Side-chain swaps in an antibody against ribosomal protein uL22

A lone tryptophan, set on a beta strand near a tyrosine and an arginine, marks the site studied here. The target is the large ribosomal subunit protein uL22 from Candidatus Portiera aleyrodidarum, and the binder is an antibody Fv. All structures and binding effects described here are computed, and none is measured.

Target sequence: MEVIAKLCGVRLSAQKARLVANQIRGKSVYKALEILKFSSKKAAYIIKKTLKSVISNAKNKGMKIEKLIIYRIWVNEGKSFKRILPRAKGRMDRILKRTCHINIIGK

Starting design: VH: QVQLVQSGSELKKPGASVRISCKASGYTFTSYDMNWVRQAPGQGLEWMGWILTYKGESTYAQAFTGRFVFSLDTSVNTAYLQINSLEAGDTAVYYCARSDYNRPSAFDYWGQGTLVTVSS VL: QSALTQPPSASGSPGQSVTISCTGTSSDDGFLYSVSWYQQHPGSAPKLIIYEVNKRPSGVPDRFSGSKSGNTASLTVSGLQAEDEADYYCSSMGNNYYVVFGGGTKLTVL

Here is the predicted structure of the unmutated complex.
Amino acid sequence: MEVIAKLCGVRLSAQKARLVANQIRGKSVYKALEILKFSSKKAAYIIKKTLKSVISNAKNKGMKIEKLIIYRIWVNEGKSFKRILPRAKGRMDRILKRTCHINIIGK
Amino acid sequence: QVQLVQSGSELKKPGASVRISCKASGYTFTSYDMNWVRQAPGQGLEWMGWILTYKGESTYAQAFTGRFVFSLDTSVNTAYLQINSLEAGDTAVYYCARSDYNRPSAFDYWGQGTLVTVSS
Amino acid sequence: QSALTQPPSASGSPGQSVTISCTGTSSDDGFLYSVSWYQQHPGSAPKLIIYEVNKRPSGVPDRFSGSKSGNTASLTVSGLQAEDEADYYCSSMGNNYYVVFGGGTKLTVL
């Protein structure tokens, strides 16, 4: 029995999210939460939210959380947004705001 | 230089079994998942499922949940597809293809394919 | 019954551009977050030519490009050459998070 959760369009680069995803792939949800709890990275906070959704969905299906593992986790690149920052004398800076989509399958 | 080398073609009768091997080299075998893809003669590509190489656990597409079995031998970096109770409709080329954990629909390296012919 | 719909054929003359579409069953772009394209010549295994919508693996010429808009991904082959005559497949994840291939498009170089 599998449970799935995703978090779409988050303001986080896919590269940063994938580094954290790699740390927790294949781990129990308890071990993964421990790893994520002690990280100060934005990616860890966001992935923790997604993992908590997996746990909630698993509870709703009557699954034993003690045996729940991260079966698959992957990160898709999302749309990037250009932001314009006004500067003196009519100059405009452009910055790129990256997004991603986080997908977790628990089993 | 990543390479996936599959076993040779097979000619079988209905009801027999066949086991196709896919030997990997040039990368850490357990760092990528292995996928199996079927292509019947003149037809398109059909995803059969994957096996997680670090754990040996398989997911099968619905059409392949019975007679098809994925397995591994990590000591020789080899994935296997076994097809039991062969039917004429199993005639096809079977490919192994690896995928990155974060790009599960991107198969960057493929085996050369194994033709299985089932005829009476 | 593929969740990814491709035209069965496409054609162009040498030097021209051809675009092959790949349309998902969902109206949002989530179904096509990570679209891949494969080229398959007769008798050969498929070759990955585009991943993550618009990225090329090393060794793939830049005349192959990918894009998406809404629920449709596109592969564009510019500067068409005789060797581009092949079958082309798109791939992504379905709603059940299984891998799905499109039905394939036979590209003919006239």
């Amino acid at each position: 029995m599998e449970v799935i959760a995703k978090l779409c369009g988050v303001r986080l680069s896919a590269q940063k999210a994938r580094l954290v995803a790699n740390q927790i792939r294949g781990k129990s949800v308890y071990k993964a939460l421990e790893i994520l709890k002690f990280s100060s990275k934005k990616a860890a906070y966001i992935i923790k939210k997604t993992l908590k959704s997996v746990i909630s969905n698993a509870k709703n299906k009557g699954m034993k959380i003690e045996k729940l593992i991260i079966y698959r986790i992957w990160v898709n690149e999302g749309k990037s947004f250009k932001r314009i920052l006004p500067r003196a004398k009519g100059r405009m800076d452009r910055i790129l705001k990256r997004t991603c989509h986080i997908n977790i399958i628990g089993k | 230089q990543v390479q996936l080398v599959q076993s040779g073609s097979e000619l079988k009768k209905p009801g027999a079994s066949v086991r196709i091997s896919c030997k990997a080299s040039g990368y850490t075998f357990t760092s990528y998942d292995m996928n199996w893809v079927r292509q019947a003669p003149g037809q398109g590509l059909e995803w059969m499922g994957w096996i997680l190489t670090y754990k040996g656990e398989s997911t099968y597409a619905q059409a392949f949940t019975g007679r098809f079995v994925f397995s591994l031998d990590t000591s020789v970096n080899t994935a296997y597809l076994q097809i039991n109770s062969l039917e004429a409709g199993d005639t096809a080329v079977y490919y192994c293809a690896r995928s990155d954990y974060n790009r599960p629909s991107a198969f960057d390296y493929w085996g050369q394919g194994t033709l299985v012919t089932v005829s009476s | 019954q593929s969740a990814l719909t491709q035209p069965p054929s496409a054609s162009g003359s040498p030097g021209q551009s051809v675009t092959i579409s790949c349309t998902g069953t969902s109206s949002d772009d989530g179904f096509l977050y990570s679209v891949s394209w494969y080229q398959q010549h007769p008798g050969s295994a498929p070759k990955l030519i585009i991943y993550e919508v618009n990225k090329r693996p090393s060794g793939v010429p830049d005349r192959f490009s990918g894009s998406k808009s809404g629920n449709t991904a596109s592969l564009t082959v510019s500067g068409l050459q005789a060797e581009d005559e092949a079958d082309y497949y798109c791939s992504s994840m379905g709603n059940n998070y299984y891998v799905v291939f499109g039905g394939g498009t036979k590209l003919t170089v006239l």

Antibody residues carry the prefix H: (heavy chain) or L: (light chain) and are numbered sequentially along each chain. Target residues have no prefix. Each mutant is made from the running best, initially the starting design, and compared with it.

1. Q: H:L52 in CDR-H2 rests against Y71, while H:N102 in CDR-H3 contacts R18 and hydrogen-bonds to N22 and R25. Would H:L52->M with H:N102->E improve predicted binding? A: No, it is a large setback. The model cannot place the antibody reliably. Disrupting the asparagine's hydrogen bonds is a plausible cause, though neither swap is tested alone.

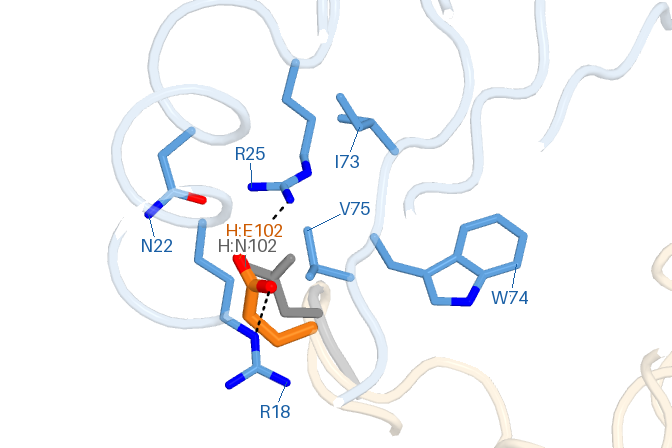
H:N102->E, with the old side chain in gray, the new in orange, and target residues including R18, N22 and R25 in blue. Only one of the repeated predictions is pictured each time, with dashes for its possible hydrogen bonds; only those that persist from model to model count as bonds in the text.

2. Q: H:T59 in CDR-H2 hydrogen-bonds to Y71. Is the H:T59->F mutant predicted to bind more strongly or more weakly than the running best? A: More weakly. Phenylalanine only grazes E2 and Y71. It has no hydroxyl, so in this design it seems to give up a hydrogen bond for little in return.

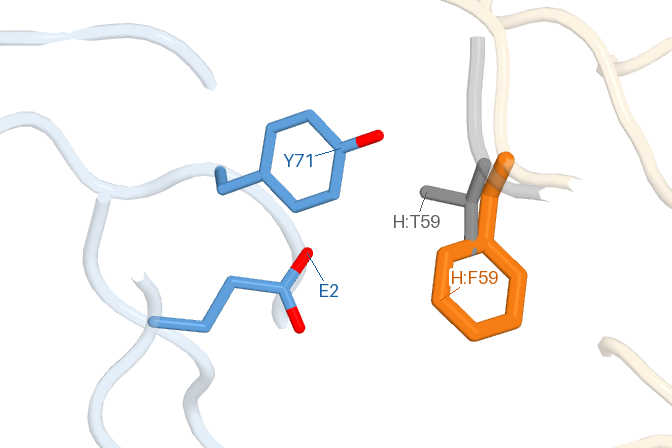
H:T59->F beside target E2 and Y71.

3. Q: L:M93 in CDR-L3 lies against W74, the site's tryptophan. Is L:M93->I expected to increase affinity? A: No, a decrease is expected. Isoleucine hardly reaches W74. Both side chains are hydrophobic, so shape probably matters: long, flexible methionine can settle against a ring that the shorter, branched residue meets poorly.

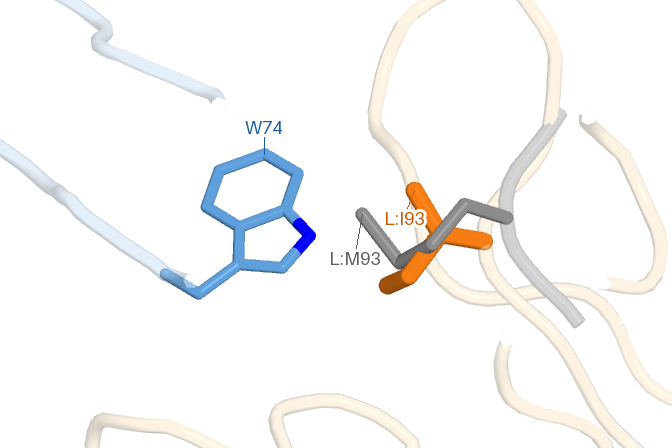
L:M93->I beside target W74.

4. Q: H:E57 in CDR-H2 lies along Y71 and forms a salt bridge with K107. Would ordering H:E57->N give a better predicted binder? A: No, an equivalent one, so the running best stays. Asparagine keeps the Y71 contact without the salt bridge. That charge pair may contribute little, as is common where water competes for the charges.

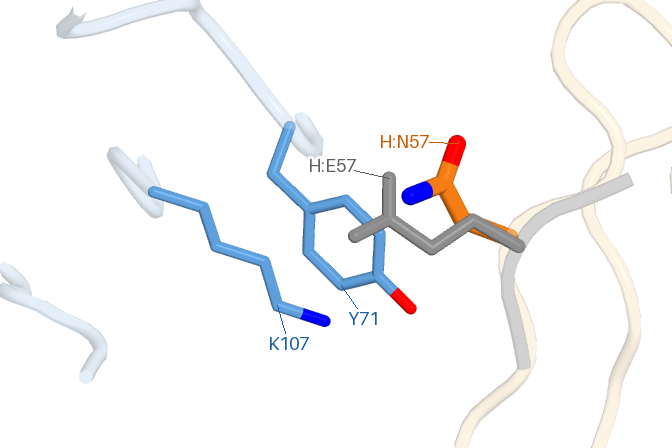
H:E57->N with target Y71 and K107.

5. Q: In CDR-L3, L:G94 has no lasting target contact, while L:Y97 meets I4, W74 and I105. What does L:G94->P with L:Y97->L do to the modelled strength of the complex? A: It weakens it. Leucine retains only I4, and proline gains no partner. Reduced coverage of this hydrophobic patch may be responsible, or proline may distort the loop.

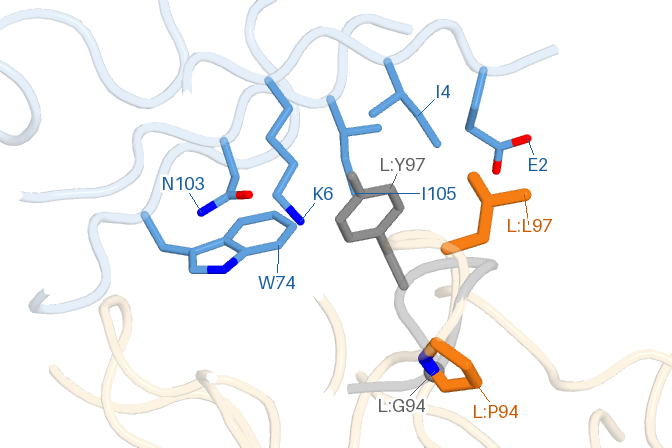
L:Y97->L and L:G94->P, with target residues including I4, W74 and I105.

6. Q: H:L52->A shortens the leucine that contacts Y71. Is it predicted to be affinity-enhancing, affinity-reducing or neutral? A: Neutral, and it is not kept. Alanine just brushes Y71, but hydrogen bonds appear from the H:E57 backbone to Y71, the H:S58 backbone to K107, and H:T59 to E2. These may offset the lost packing.

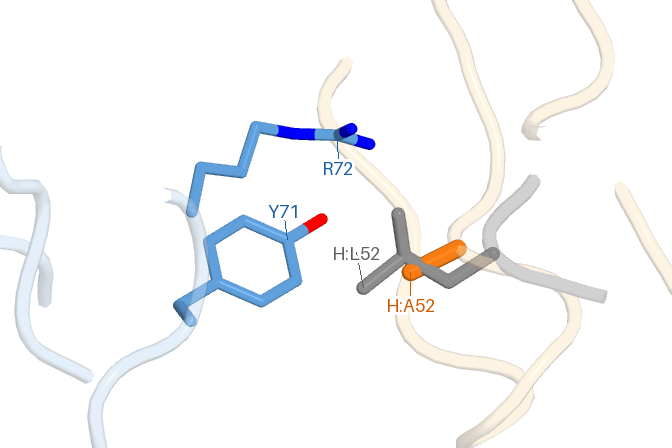
H:L52->A near target Y71 and R72.

7. Q: In CDR-H2, H:Y54 covers G26 and H:T59 hydrogen-bonds to Y71. Would H:Y54->R with H:T59->S improve on the running best in the model? A: No, it is a lateral change and is dropped. Arginine finds no stable partner, while serine hydrogen-bonds to Y71 and E2. H:K55 also gains a hydrogen bond to the G26 backbone, so gains and losses may cancel.

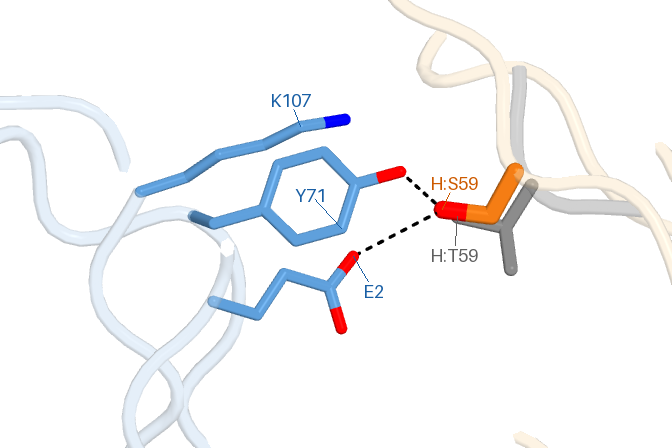
H:T59->S with target E2, Y71 and K107.

8. Q: H:S58 in CDR-H2 makes only glancing contact with Y71 and K107. Is the H:S58->P mutant a stronger or weaker predicted binder? A: Neither; it is about on par, and serine stays. Proline lightly touches Y71. The side chain probably contributes little here, and the loop seems to tolerate a stiffer backbone.

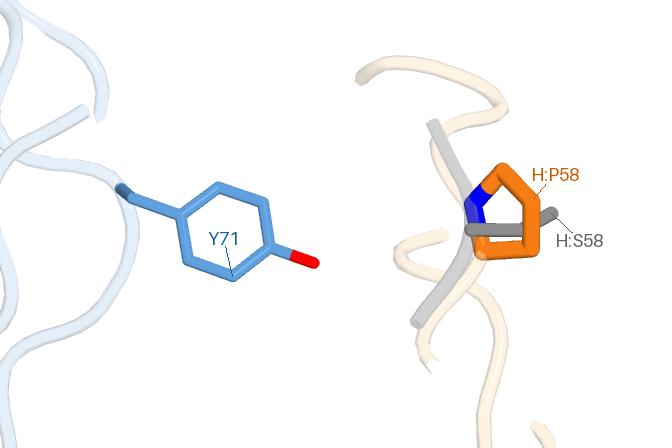
H:S58->P near target Y71.

9. Q: H:L52 contacts Y71, and H:P104 in CDR-H3 sits against W74. Is H:L52->G with H:P104->V expected to increase affinity? A: No, a large decrease is expected. No dependable bound structure emerges. Adding glycine and removing proline both free the backbone, so either loop may lose its shape. The tolerance of alanine at H:52 suggests that lost leucine bulk is not the whole explanation.

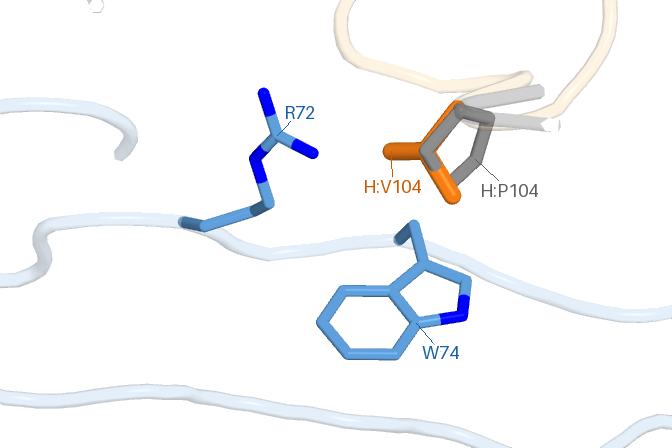
H:P104->V with target R72 and W74.

10. Q: H:N102 engages R18, N22 and R25, while L:Y97 covers I4, W74 and I105. Would ordering H:N102->S with L:Y97->F give a better predicted binder? A: No, a far worse one. Its placement is too uncertain to read contacts from. Phenylalanine preserves the aromatic ring, and mutant 1 also replaces H:N102, so suspicion falls on losing the asparagine, without proof.

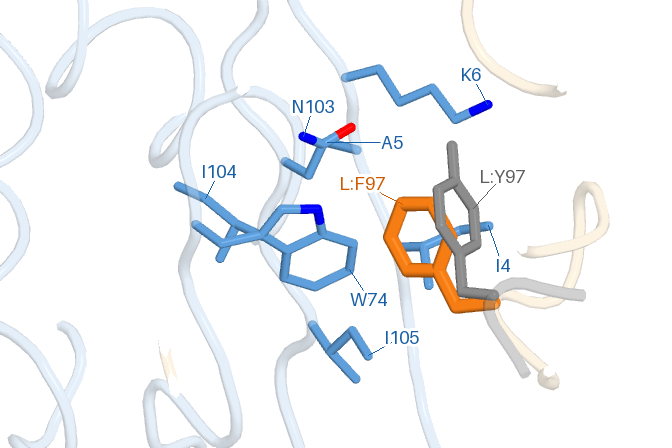
L:Y97->F among target residues including I4, W74 and I105.

11. Q: H:Y101 in CDR-H3 leans on R25, and L:Y97 on I4, W74 and I105. What does H:Y101->Q with L:Y97->R do to the computed strength of the complex? A: Nothing notable, and the pair is set aside. Glutamine still contacts R25. Arginine keeps I4 and forms a salt bridge with E2, which may compensate for losing W74 and I105. The swaps could also mask each other.

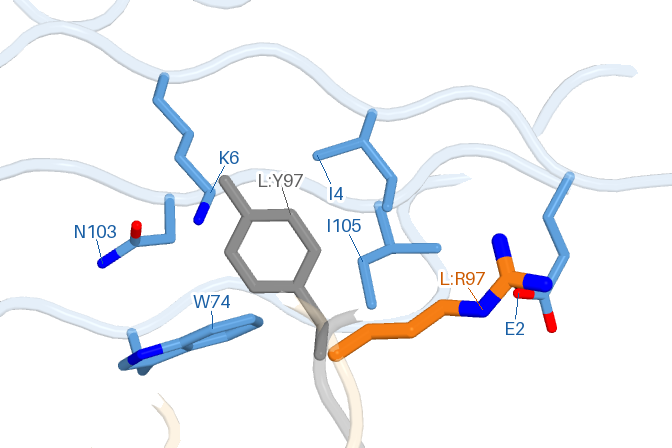
L:Y97->R with target residues including E2, I4 and W74.

12. Q: H:S58 skims Y71 and K107, and L:M93 presses against W74. How does the prediction classify H:S58->M with L:M93->Y: affinity-enhancing, affinity-reducing or neutral? A: Strongly affinity-reducing. The model settles on no trustworthy arrangement. A rigid tyrosine may crowd W74, which would fit the sensitivity to shape in mutant 3, but H:M58 could also contribute.

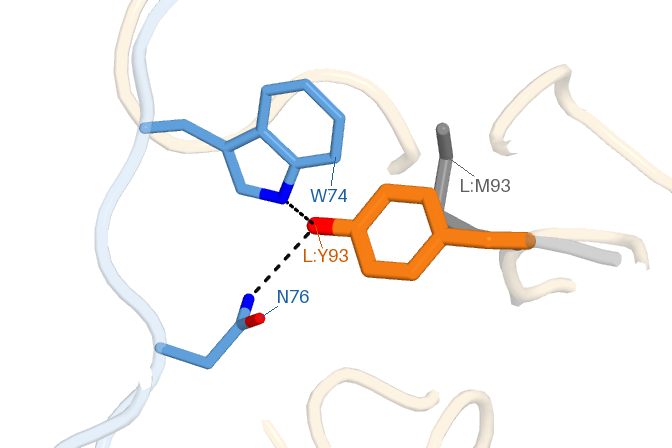
L:M93->Y beside target W74 and N76.

13. Q: H:K55 in CDR-H2 scarcely reaches I69, and L:V99 in CDR-L3 has no persistent target contact. Would H:K55->L with L:V99->I improve predicted binding? A: Yes, an improvement, and this becomes the running best. Leucine nestles against G26, I69 and Y71, a largely nonpolar surface that should suit it better than a charged lysine. L:I99 gains no contact, making leucine the likelier contributor, though an indirect effect of isoleucine remains possible.

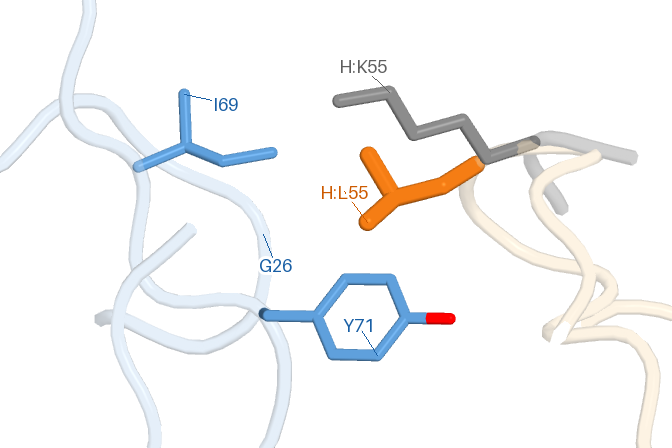
H:K55->L with target G26, I69 and Y71.

14. Q: H:L55 now contacts G26, I69 and Y71, and L:Y33 in CDR-L1 contacts C8, N76 and H101. Does H:L55->R with L:Y33->N make a stronger or weaker predicted binder? A: Weaker. Arginine keeps only I69. Asparagine stays against N76 and H101 and hydrogen-bonds to the latter, but loses C8. Both swaps give up nonpolar contact, so either could explain the decline.

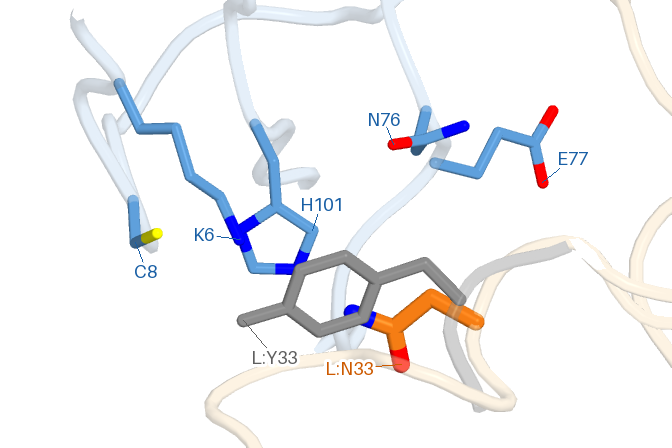
L:Y33->N with target residues including C8, N76 and H101.

15. Q: H:L55 sits against G26, I69 and Y71, while L:D29 in CDR-L1 has no regular target partner. Is H:L55->Y with L:D29->N expected to increase affinity? A: No, a decrease is expected. Tyrosine retains only G26, which neighbouring H:Y54 loses, and L:N29 gains nothing. The larger ring may fit poorly and displace its neighbour, although the light-chain swap cannot be excluded.

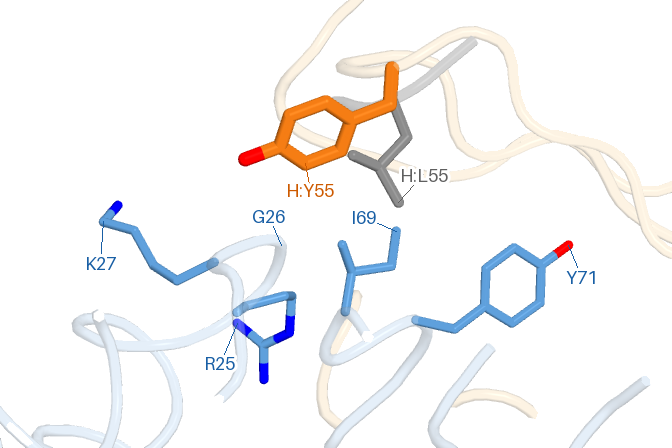
H:L55->Y with target residues including G26, I69 and Y71.

16. Q: H:L55->I with L:D29->T again replaces the leucine on G26, I69 and Y71 and the unengaged aspartate. Would ordering it give a better predicted binder? A: No, an equivalent one, and the running best stands. Isoleucine contacts Y71, while threonine stays unengaged. Since arginine and tyrosine both lose Y71, an aliphatic contact with that ring may be what counts at H:55.

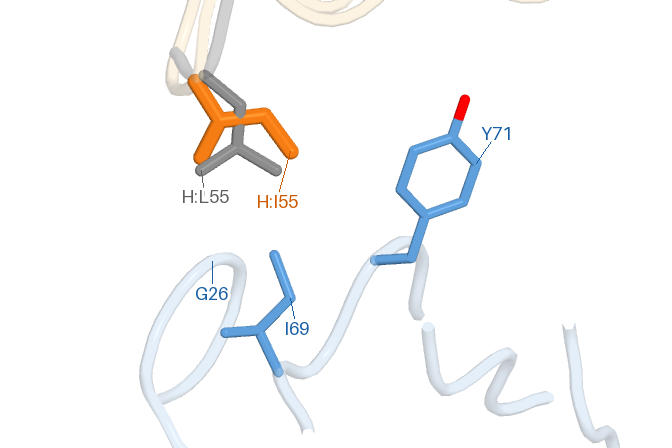
H:L55->I near target G26, I69 and Y71.

17. Q: H:Y101 lies against R25. What does H:Y101->Q alone do to the modelled strength of the complex? A: It strengthens it, and the swap joins the running best. Glutamine also lies against R25, so the contacts do not explain the gain, though a flexible amide may suit this polar partner. Mutant 11 includes the same swap without benefit, perhaps because it also carries L:R97 or lacks the swaps of mutant 13.

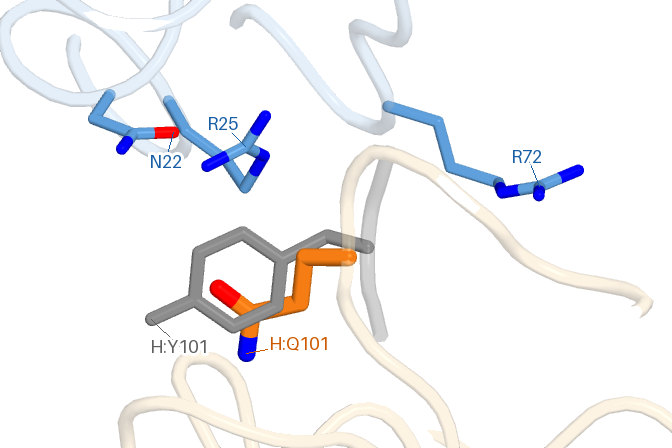
H:Y101->Q with target N22, R25 and R72.

18. Q: H:T59 now only grazes Y71, and L:S34 in CDR-L1 just brushes N76. Is H:T59->F with L:S34->D predicted to be affinity-enhancing, affinity-reducing or neutral? A: Affinity-enhancing, and both swaps are kept. Phenylalanine has no lasting target contact, and aspartate only brushes N76. The L:Y97 backbone gains a hydrogen bond to R72, while H:L52 loses contact with R72, H:P104 with W74, and H:N102 loses its hydrogen bond to R25. These shifts offer no clear explanation. Unlike in mutant 2, threonine has no hydrogen bond to forfeit, and added negative charge may suit this basic target, but neither swap can be credited alone.

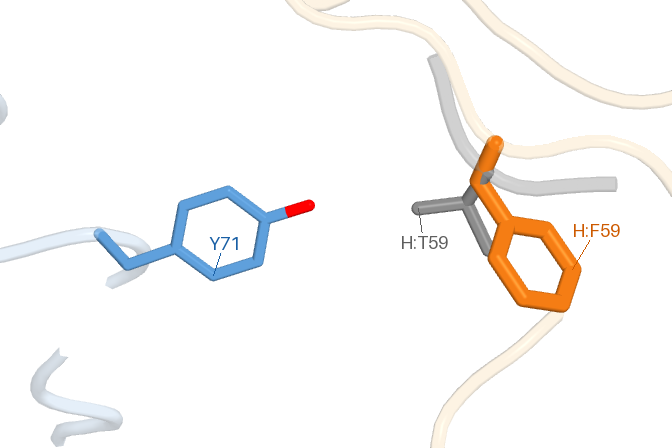
H:T59->F shown with target Y71.

Mutant 18 is the overall best and is predicted to bind far better than the starting design. It carries H:K55->L, H:T59->F, H:Y101->Q, L:S34->D and L:V99->I, and its interface is modelled with confidence.

Final design: VH: QVQLVQSGSELKKPGASVRISCKASGYTFTSYDMNWVRQAPGQGLEWMGWILTYLGESFYAQAFTGRFVFSLDTSVNTAYLQINSLEAGDTAVYYCARSDQNRPSAFDYWGQGTLVTVSS VL: QSALTQPPSASGSPGQSVTISCTGTSSDDGFLYDVSWYQQHPGSAPKLIIYEVNKRPSGVPDRFSGSKSGNTASLTVSGLQAEDEADYYCSSMGNNYYIVFGGGTKLTVL

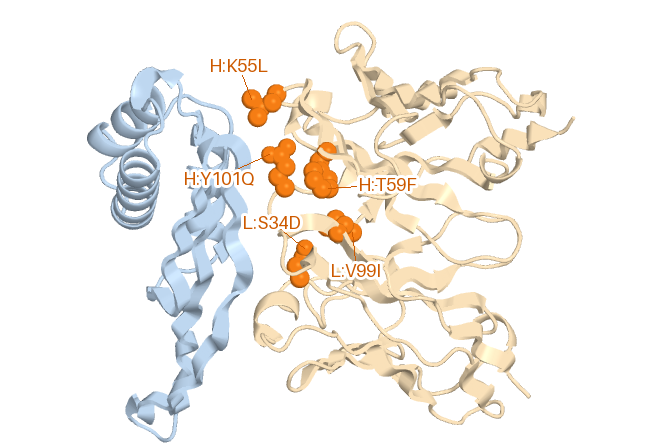
The whole final complex, with the target in pale blue, the antibody in pale orange and side chains that differ from the start as orange spheres.

The predictions favor a binder that covers Y71 and W74 with well-fitted nonpolar side chains. Around I69 and Y71, they favor leucine or isoleucine at H:55. Nearby, H:W50 rests on R72, and H:Y54 contacts R25 and G26 and hydrogen-bonds to the Y71 backbone. H:L52 and H:E57 also touch Y71 but tolerate alanine and asparagine respectively. At W74, the favored design keeps flexible L:M93 and aromatic L:Y97, while L:Y33 covers N76 and H101.

Around R18, N22 and R25, the predictions favor neutral amides. In the final design H:Q101 hydrogen-bonds to R25, and H:N102 to N22 and the V75 backbone. Salt bridges from L:E52 to R18 and L:K55 to E77 persist, though no mutant tests them.

The predictions argue against isoleucine at L:93. Less certainly, because the swaps come in pairs, they also disfavor tyrosine there, arginine or tyrosine at H:55, replacing H:N102, and loosening the loops at H:52 and H:104 together. Swaps at H:59 and H:101 fare differently in different company, so they are best judged in the design that will carry them.